# Designing a nanobody against a TlpA family reductase

The target was a TlpA family protein disulfide reductase from Sedimenticola, possibly a single domain of it.

Target sequence: MRLFQLEQATPVVPAPGLALPGLDGTMHQLSDYQGQVVVINFWSTWCAPCRREMPALEKAWQRLKPAGVVVLAVAMQDDPEMVRRFLQESGVTFPILLDQDGKASQQWSFSGIPATFVLDKRSRIIYRAMGLREWDSDEIIHRLIELAERE

Starting nanobody: QVQLQESGGGLVQAGSSLRLACAATGSISSINAVGWYRQAPGKQRGMVAIIYRSGITLYADSVKGRFTISRDNAKNTVYLQMNSLKPEDTATYYCHAYVLRSGGDPLGYDEYWGQGTQVTVSS

Predicted starting complex, target first:
Amino acid sequence: MRLFQLEQATPVVPAPGLALPGLDGTMHQLSDYQGQVVVINFWSTWCAPCRREMPALEKAWQRLKPAGVVVLAVAMQDDPEMVRRFLQESGVTFPILLDQDGKASQQWSFSGIPATFVLDKRSRIIYRAMGLREWDSDEIIHRLIELAERE
Amino acid sequence: QVQLQESGGGLVQAGSSLRLACAATGSISSINAVGWYRQAPGKQRGMVAIIYRSGITLYADSVKGRFTISRDNAKNTVYLQMNSLKPEDTATYYCHAYVLRSGGDPLGYDEYWGQGTQVTVSS
Repeated sequence: MRLFQLEQATPVVPAPGLALPGLDGTMHQLSDYQGQVVVINFWSTWCAPCRREMPALEKAWQRLKPAGVVVLAVAMQDDPEMVRRFLQESGVTFPILLDQDGKASQQWSFSGIPATFVLDKRSRIIYRAMGLREWDSDEIIHRLIELAERE
Repeated sequence: QVQLQESGGGLVQAGSSLRLACAATGSISSINAVGWYRQAPGKQRGMVAIIYRSGITLYADSVKGRFTISRDNAKNTVYLQMNSLKPEDTATYYCHAYVLRSGGDPLGYDEYWGQGTQVTVSS
């Protein structure tokens, strides 16, 4: 089976819980996105490849909104003021969540960042991407819209 | 089974328009998406445009603003209106239908292809 830029999760398992504040202090829970496909990106401002993929992730976010797909970016082990500065400079518009001590991120299985998980509408991990990707590629966009078209 | 029949290809000058049609027959109520893919000699088959059952459309960057995909449910036909054609658009165009399966494999699907119609754009 040929895997393009997304690795199919085998087996398919429920995602770990996630409850983290945004930059404004508002709490976000994974349950807030039940019934939607969610792309969860783990990153930090000190991670150069993470920063390099952000423009593509933003373009993907804009293309995926009509299908109800959500992009969430979890800044792990990072200073909120550094994250805020990056956001101001980069112009990304998807939600940024803060995991300052990295404890929430530890519940997710990855060994380095950037690390990205794609959840189906039932919050199950369907795809993984370890390392940077061209998130706005037509193939990735199609795969995510196709997932969002499933019941 | 779904059967797909393309029509509307041809040889045209750059800047011209063509309209491709893909008529579907068989178990068509199960189709989740219909799209157009194209393949030029020596290249891999690539997505051009898709229309999903929900009405969402997706276009390759190279055709945005020039091509429009649409669906006529009464005729069970999907159209690709191709405007401002360029020599780079020269390819065999294939209609593709996508049927998503439920249960078992959460990513399971069946796909069906037409035989292809040639579009040639001369400069």

The site centred on the target helix spanning Asp138 to Glu149 and the following Arg150, flanked by Arg63 and Ala67 on another helix and the strand residues Ile126 and Tyr127. The nanobody engaged it mainly through its CDR2 and CDR3 loops. Numbering is sequential along each chain, without an antibody scheme.

All structures and outcomes here were computed predictions about the interface, not measurements. Each round was built on and compared with the best design so far, called the reference.

## Round 1: V34M and Y109H

With V34M and Y109H, the predicted complex strengthened, and this design became the reference. In CDR1, neither Val34 nor Met34 made steady target contact. In CDR3, Tyr109 had grazed target Glu146 and Arg150, whereas the smaller histidine grazed only Arg150. Binder Ser54 gained a backbone hydrogen bond to target Glu149, while binder Tyr59 lost one to target Arg63. These shifts did not clearly explain the gain.

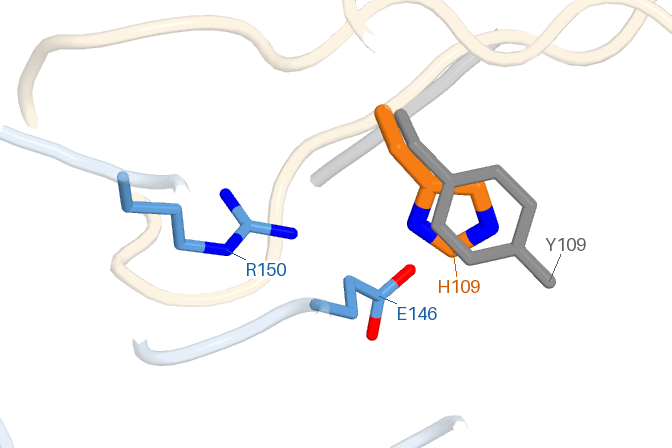
Y109H beside target Glu146 and Arg150, with the old side chain gray, the new one orange and target residues blue. In every panel, a dashed line is a polar contact in that particular model; the discussion ignores those that don't recur across predictions.

## Round 2: P106Y

The P106Y binder was predicted to bind about as strongly as the reference, which stayed. The CDR3 tyrosine kept proline's contact with target Ile126 and backbone bond to Arg150, but traded packing on Val12 for Arg150. Elsewhere in the binder, Tyr59 regained its backbone bond, Leu107 added packing against target Arg150, and Gly108 lost its bond to that arginine. Gains and losses plausibly cancelled.

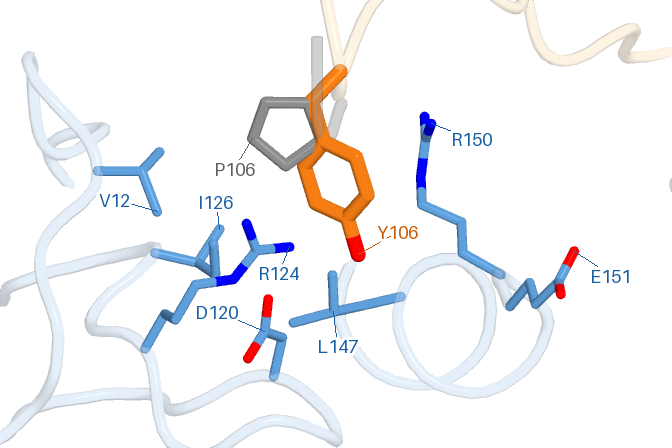
P106Y among target Val12, Ile126 and Arg150.

## Round 3: Y52D and R101I

When Y52D and R101I were tried, modelled binding dropped sharply, and both were discarded. No reliable complex emerged. Binder Tyr52, in CDR2, had hydrogen-bonded to target His142 and lain against His142, Ile145 and Glu149, while Arg101 in CDR3 only brushed target Arg150. Replacing a ring with a carboxylate beside an acidic surface seemed the likelier cause, though it was not isolated.

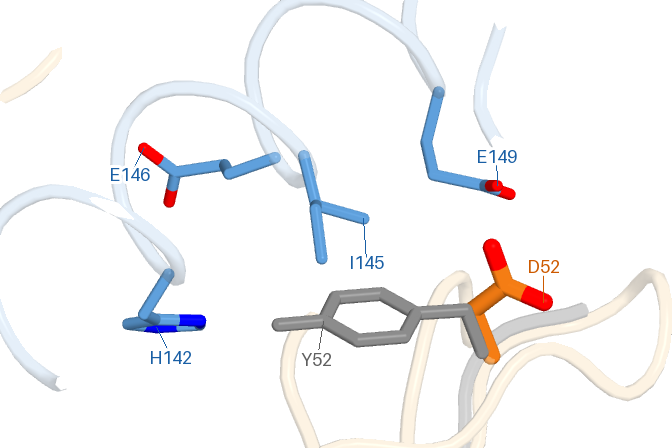
Y52D laid onto the earlier pose, near target His142, Ile145 and Glu149.

## Round 4: Y98F

Y98F was expected to leave the binder better able to bind, and it was carried forward. This CDR3 ring still rested on target Glu146 but lost its hydrogen bond to it, and binder Tyr59 recovered its backbone bond to target Arg63. Burying a hydroxyl costs interactions with water, and its bond may not have repaid that cost.

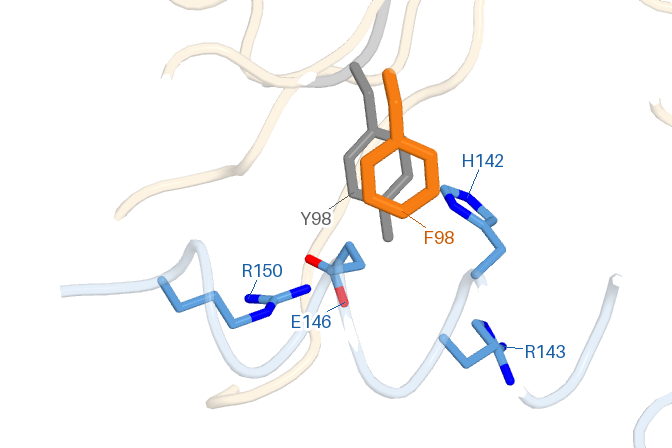
Y98F beside target His142 and Glu146.

## Round 5: H109E

Owing to H109E, the predicted complex weakened, so histidine stayed. Binder His109 had only skimmed target Arg143 and Arg150. Glutamate formed a salt bridge with Arg143 but also sat near target Glu146. That repulsion may have outweighed both the bridge and the packing gained elsewhere.

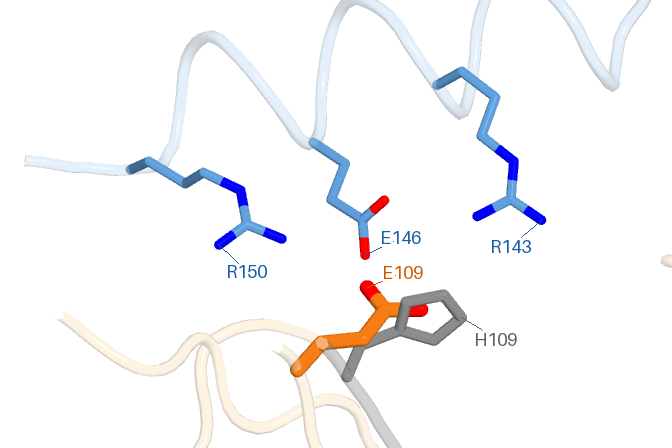
H109E near target Arg143, Glu146 and Arg150.

## Round 6: L100Q and G108D

The binder carrying L100Q and G108D was computed to bind more weakly than the reference and was dropped. Both CDR3 positions kept their contacts with target Arg150: packing at 100 and a backbone hydrogen bond at 108. Contacts therefore did not explain the loss, though reduced hydrophobicity or backbone freedom could have contributed.

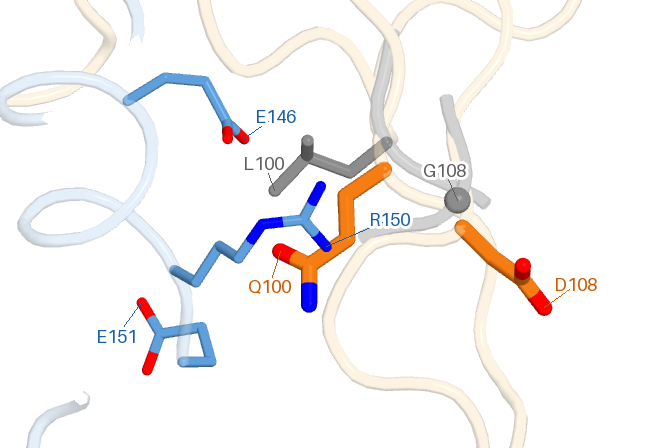
L100Q and G108D near target Glu146, Arg150 and Glu151.

## Round 7: F98I

With F98I, modelled binding held roughly steady, and phenylalanine was retained. Where the ring had leaned on target Glu146, isoleucine only grazed Glu146 and His142. Binder Leu100 gained packing against target Glu146 and Glu149, and binder Arg101 a backbone bond to target Arg150, so the loop may have compensated.

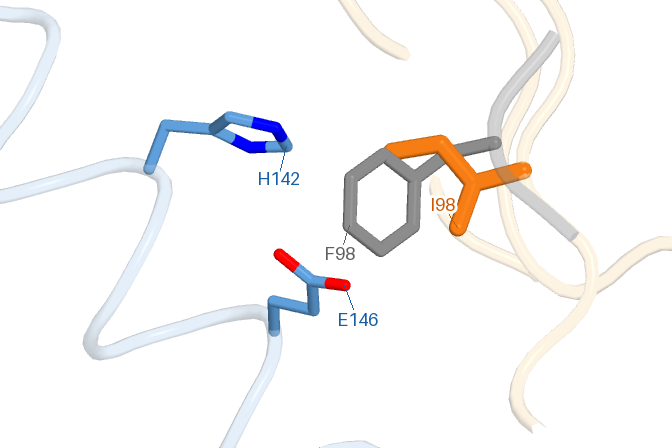
F98I beside target His142 and Glu146.

## Round 8: I50G and F98N

I50G with F98N was predicted to leave the binder far less able to bind, and neither was kept. The nanobody could not be placed reliably. Its Ile50, in CDR2, had covered target His142, and its Phe98 had covered target Glu146. Glycine has no side chain and asparagine is small and polar, so both probably removed useful nonpolar surface.

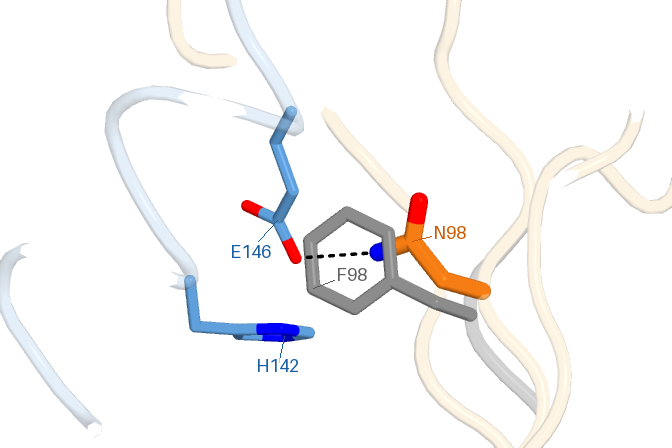
F98N with target His142 and Glu146.

## Round 9: R53H and D105A

Owing to R53H and D105A, the modelled complex weakened greatly, and the reference stood. No dependable binding mode remained. Yet Arg53 in CDR2 had only brushed target Glu149, and Asp105 in CDR3 had scarcely reached target Gln8. Such faint contacts did not account for so large a loss.

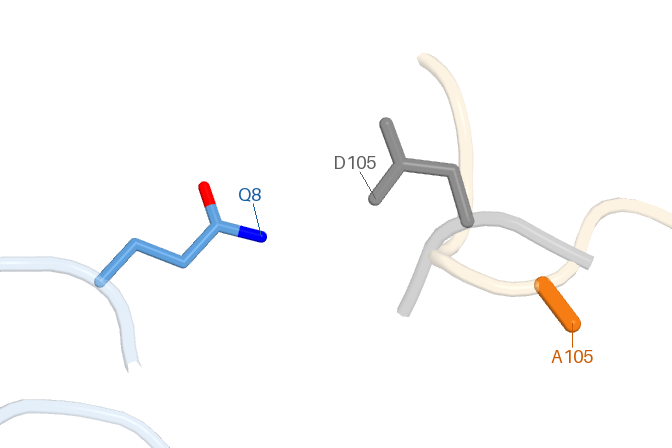
D105A laid onto the earlier pose, near target Gln8.

## Round 10: A33N and I56F

The binder with A33N and I56F was predicted to bind more strongly and became the reference. In CDR2, Ile56 had reached only target Ala67, whereas phenylalanine spanned Pro66, Ala67 and Ile145, a nonpolar patch suited to a broad ring. In CDR1, Asn33 lightly touched target His142 and Glu146, where alanine had made no steady contact.

Binder Asn32 also gained a hydrogen bond to the backbone of target Glu146, and binder Arg53 a salt bridge with target Glu151, while binder Gly108 lost its bond to target Arg150. Neither substitution could be credited alone.

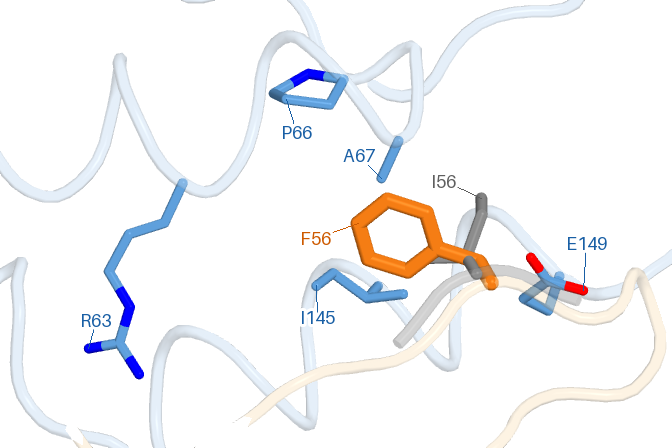
I56F beside target Pro66, Ala67 and Ile145.

## Round 11: Y52R and S54D

When Y52R and S54D were tried, computed binding fell steeply, and both were rejected. No credible arrangement was found. Binder Tyr52 had bonded to target His142 and lain along its helix, while binder Ser54 had hydrogen-bonded to target Glu149. Arginine probably replaced the ring poorly, and aspartate would have faced a like charge.

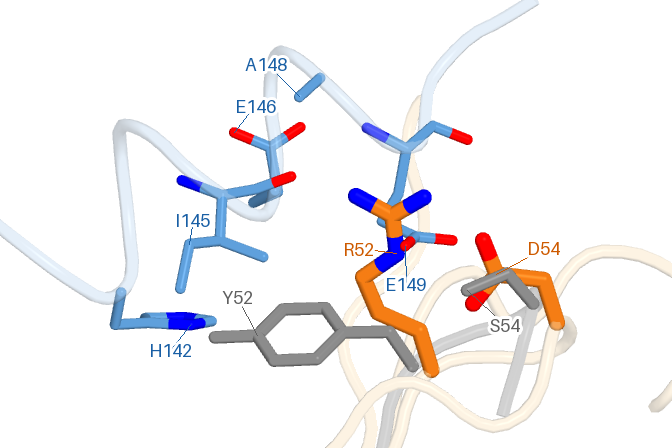
Y52R and S54D laid onto the earlier pose, near target His142 and Glu149.

## Round 12: N32Y

N32Y was expected to leave the binder much less able to bind, so asparagine stayed. Binder Asn32 had bonded to the backbone of target Glu146, but the tyrosine met target Trp46 in a different binding orientation. The bulky ring may not have fitted where the small amide had.

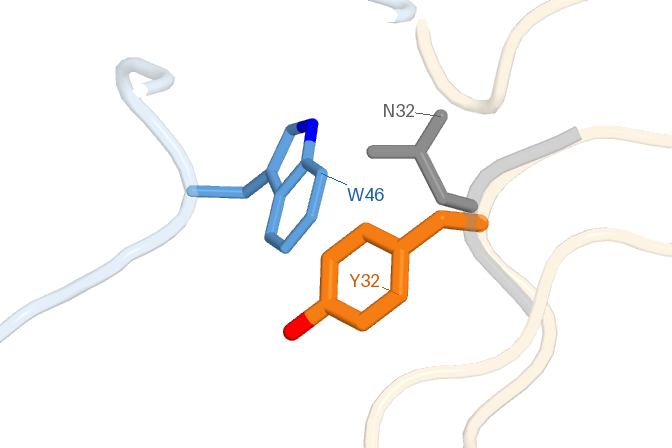
N32Y near target Trp46, with the old binder laid onto the new pose.

## Round 13: L58V and L107R

With L58V and L107R, the predicted complex weakened severely, and the pair was dropped. The nanobody's placement became uncertain. Leu58 in CDR2 had nestled against target Ile141, His142 and Ile145. Leu107 in CDR3 had contacted target Gln8, Ile126 and Tyr127, with a backbone bond to Arg150. Valine may have been too short, and arginine would have brought charge to a largely nonpolar patch.

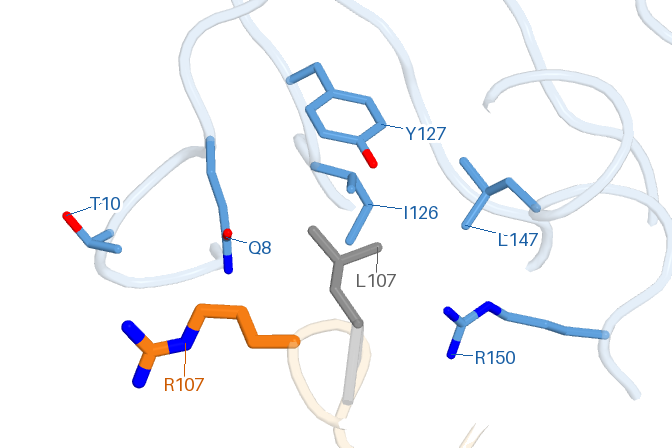
L107R laid onto the earlier pose, near target Gln8, Ile126, Tyr127 and Arg150.

## Round 14: L100I and P106L

The binder with L100I and P106L was computed to bind far more weakly and was set aside. Its Leu100 had rested on target Arg150, and its Pro106 had touched target Val12 and made a backbone bond to Arg150. The variant docked differently, with binder Ile100 on target Trp46 and binder Leu106 on target Gly112, Ile113 and Gly131. Since tyrosine had been tolerated at 106, losing proline alone seemed an insufficient explanation.

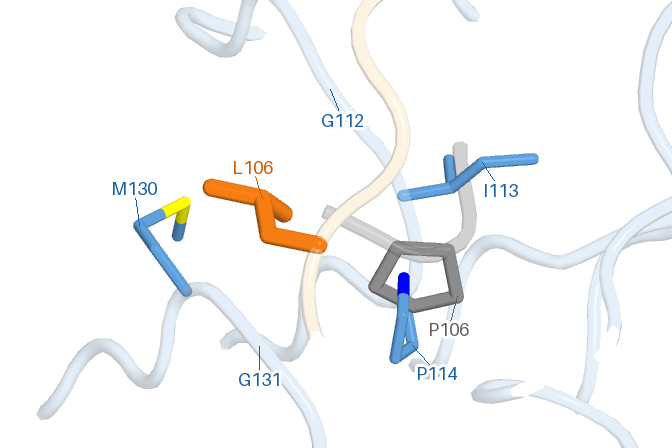
P106L near target Gly112, Ile113 and Gly131, with the old binder laid onto the new pose.

## Round 15: R53Y and Y59R

When R53Y and Y59R were tried in CDR2, modelled binding plunged, and the reference remained. No trustworthy complex resulted. Tyrosine could not reproduce the salt bridge from binder Arg53 to target Glu151. Binder Tyr59 had made a backbone bond to target Arg63, where an incoming arginine might have been repelled.

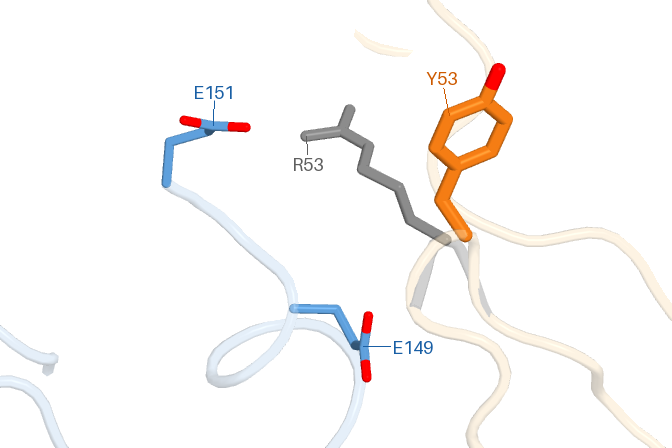
R53Y laid onto the earlier pose, near target Glu149 and Glu151.

## Round 16: F56W and Y59T

F56W with Y59T was predicted to leave the binder far less able to bind, and neither was adopted. The binding geometry was unresolved. Tryptophan may have been too large for the target's Pro66, Ala67 and Ile145 patch. Alternatively, the branched threonine may have disturbed the backbone bond to target Arg63.

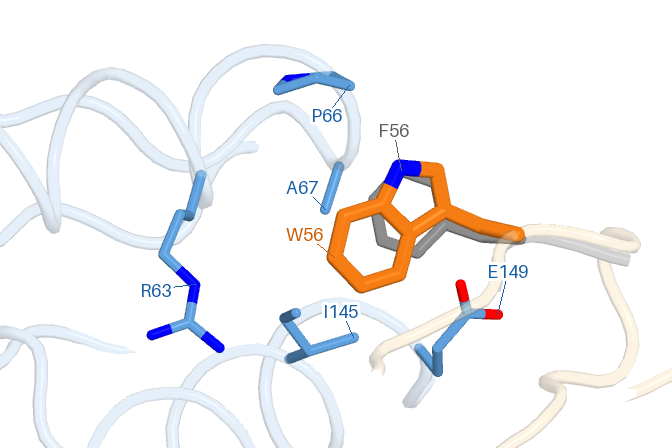
F56W with target Pro66, Ala67 and Ile145.

## Round 17: Y52K and D105G

Owing to Y52K and D105G, the computed complex weakened greatly, and the reference was kept. No convincing fit emerged. Lysine lacked the ring that binder Tyr52 had laid across target His142, Ile145, Glu146 and Glu149. Binder Asp105 had only grazed target Gln8, but glycine could have loosened CDR3, so the cause remained ambiguous.

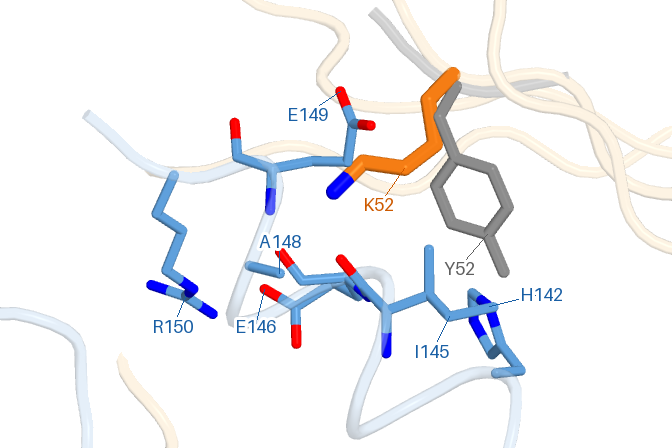
Y52K laid onto the earlier pose, near target His142, Ile145, Glu146 and Glu149.

## The best design and what the target favored

The design from round 10 was best overall and was predicted to bind far better than the start. It carried A33N, V34M, I56F, Y98F and Y109H.

Final sequence: QVQLQESGGGLVQAGSSLRLACAATGSISSINNMGWYRQAPGKQRGMVAIIYRSGFTLYADSVKGRFTISRDNAKNTVYLQMNSLKPEDTATYYCHAFVLRSGGDPLGHDEYWGQGTQVTVSS

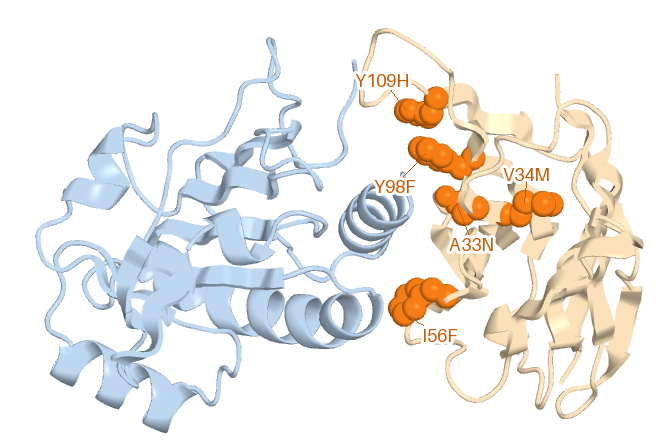
The final complex, with the target pale blue, the binder pale orange and side chains that differ from the start as orange spheres.

The predictions favored a binder that covered the target's His142 and Ile145 with Ile50, Tyr52 and Leu58, and reached target Pro66 and Ala67 with Phe56. Around this core, the binder's small polar Asn32 and Ser54 and positive Arg53 met target Glu146, Glu149 and Glu151, respectively. In CDR3, they favored nonpolar phenylalanine or isoleucine at 98, leucines at 100 and 107, and backbone bonds to target Arg150.

They disfavored a bulky ring at binder position 32 and a negative charge at 109. Designs with charge at 52 or 107, or smaller side chains at 50 or 58, also fared poorly, although those changes were only tested alongside others.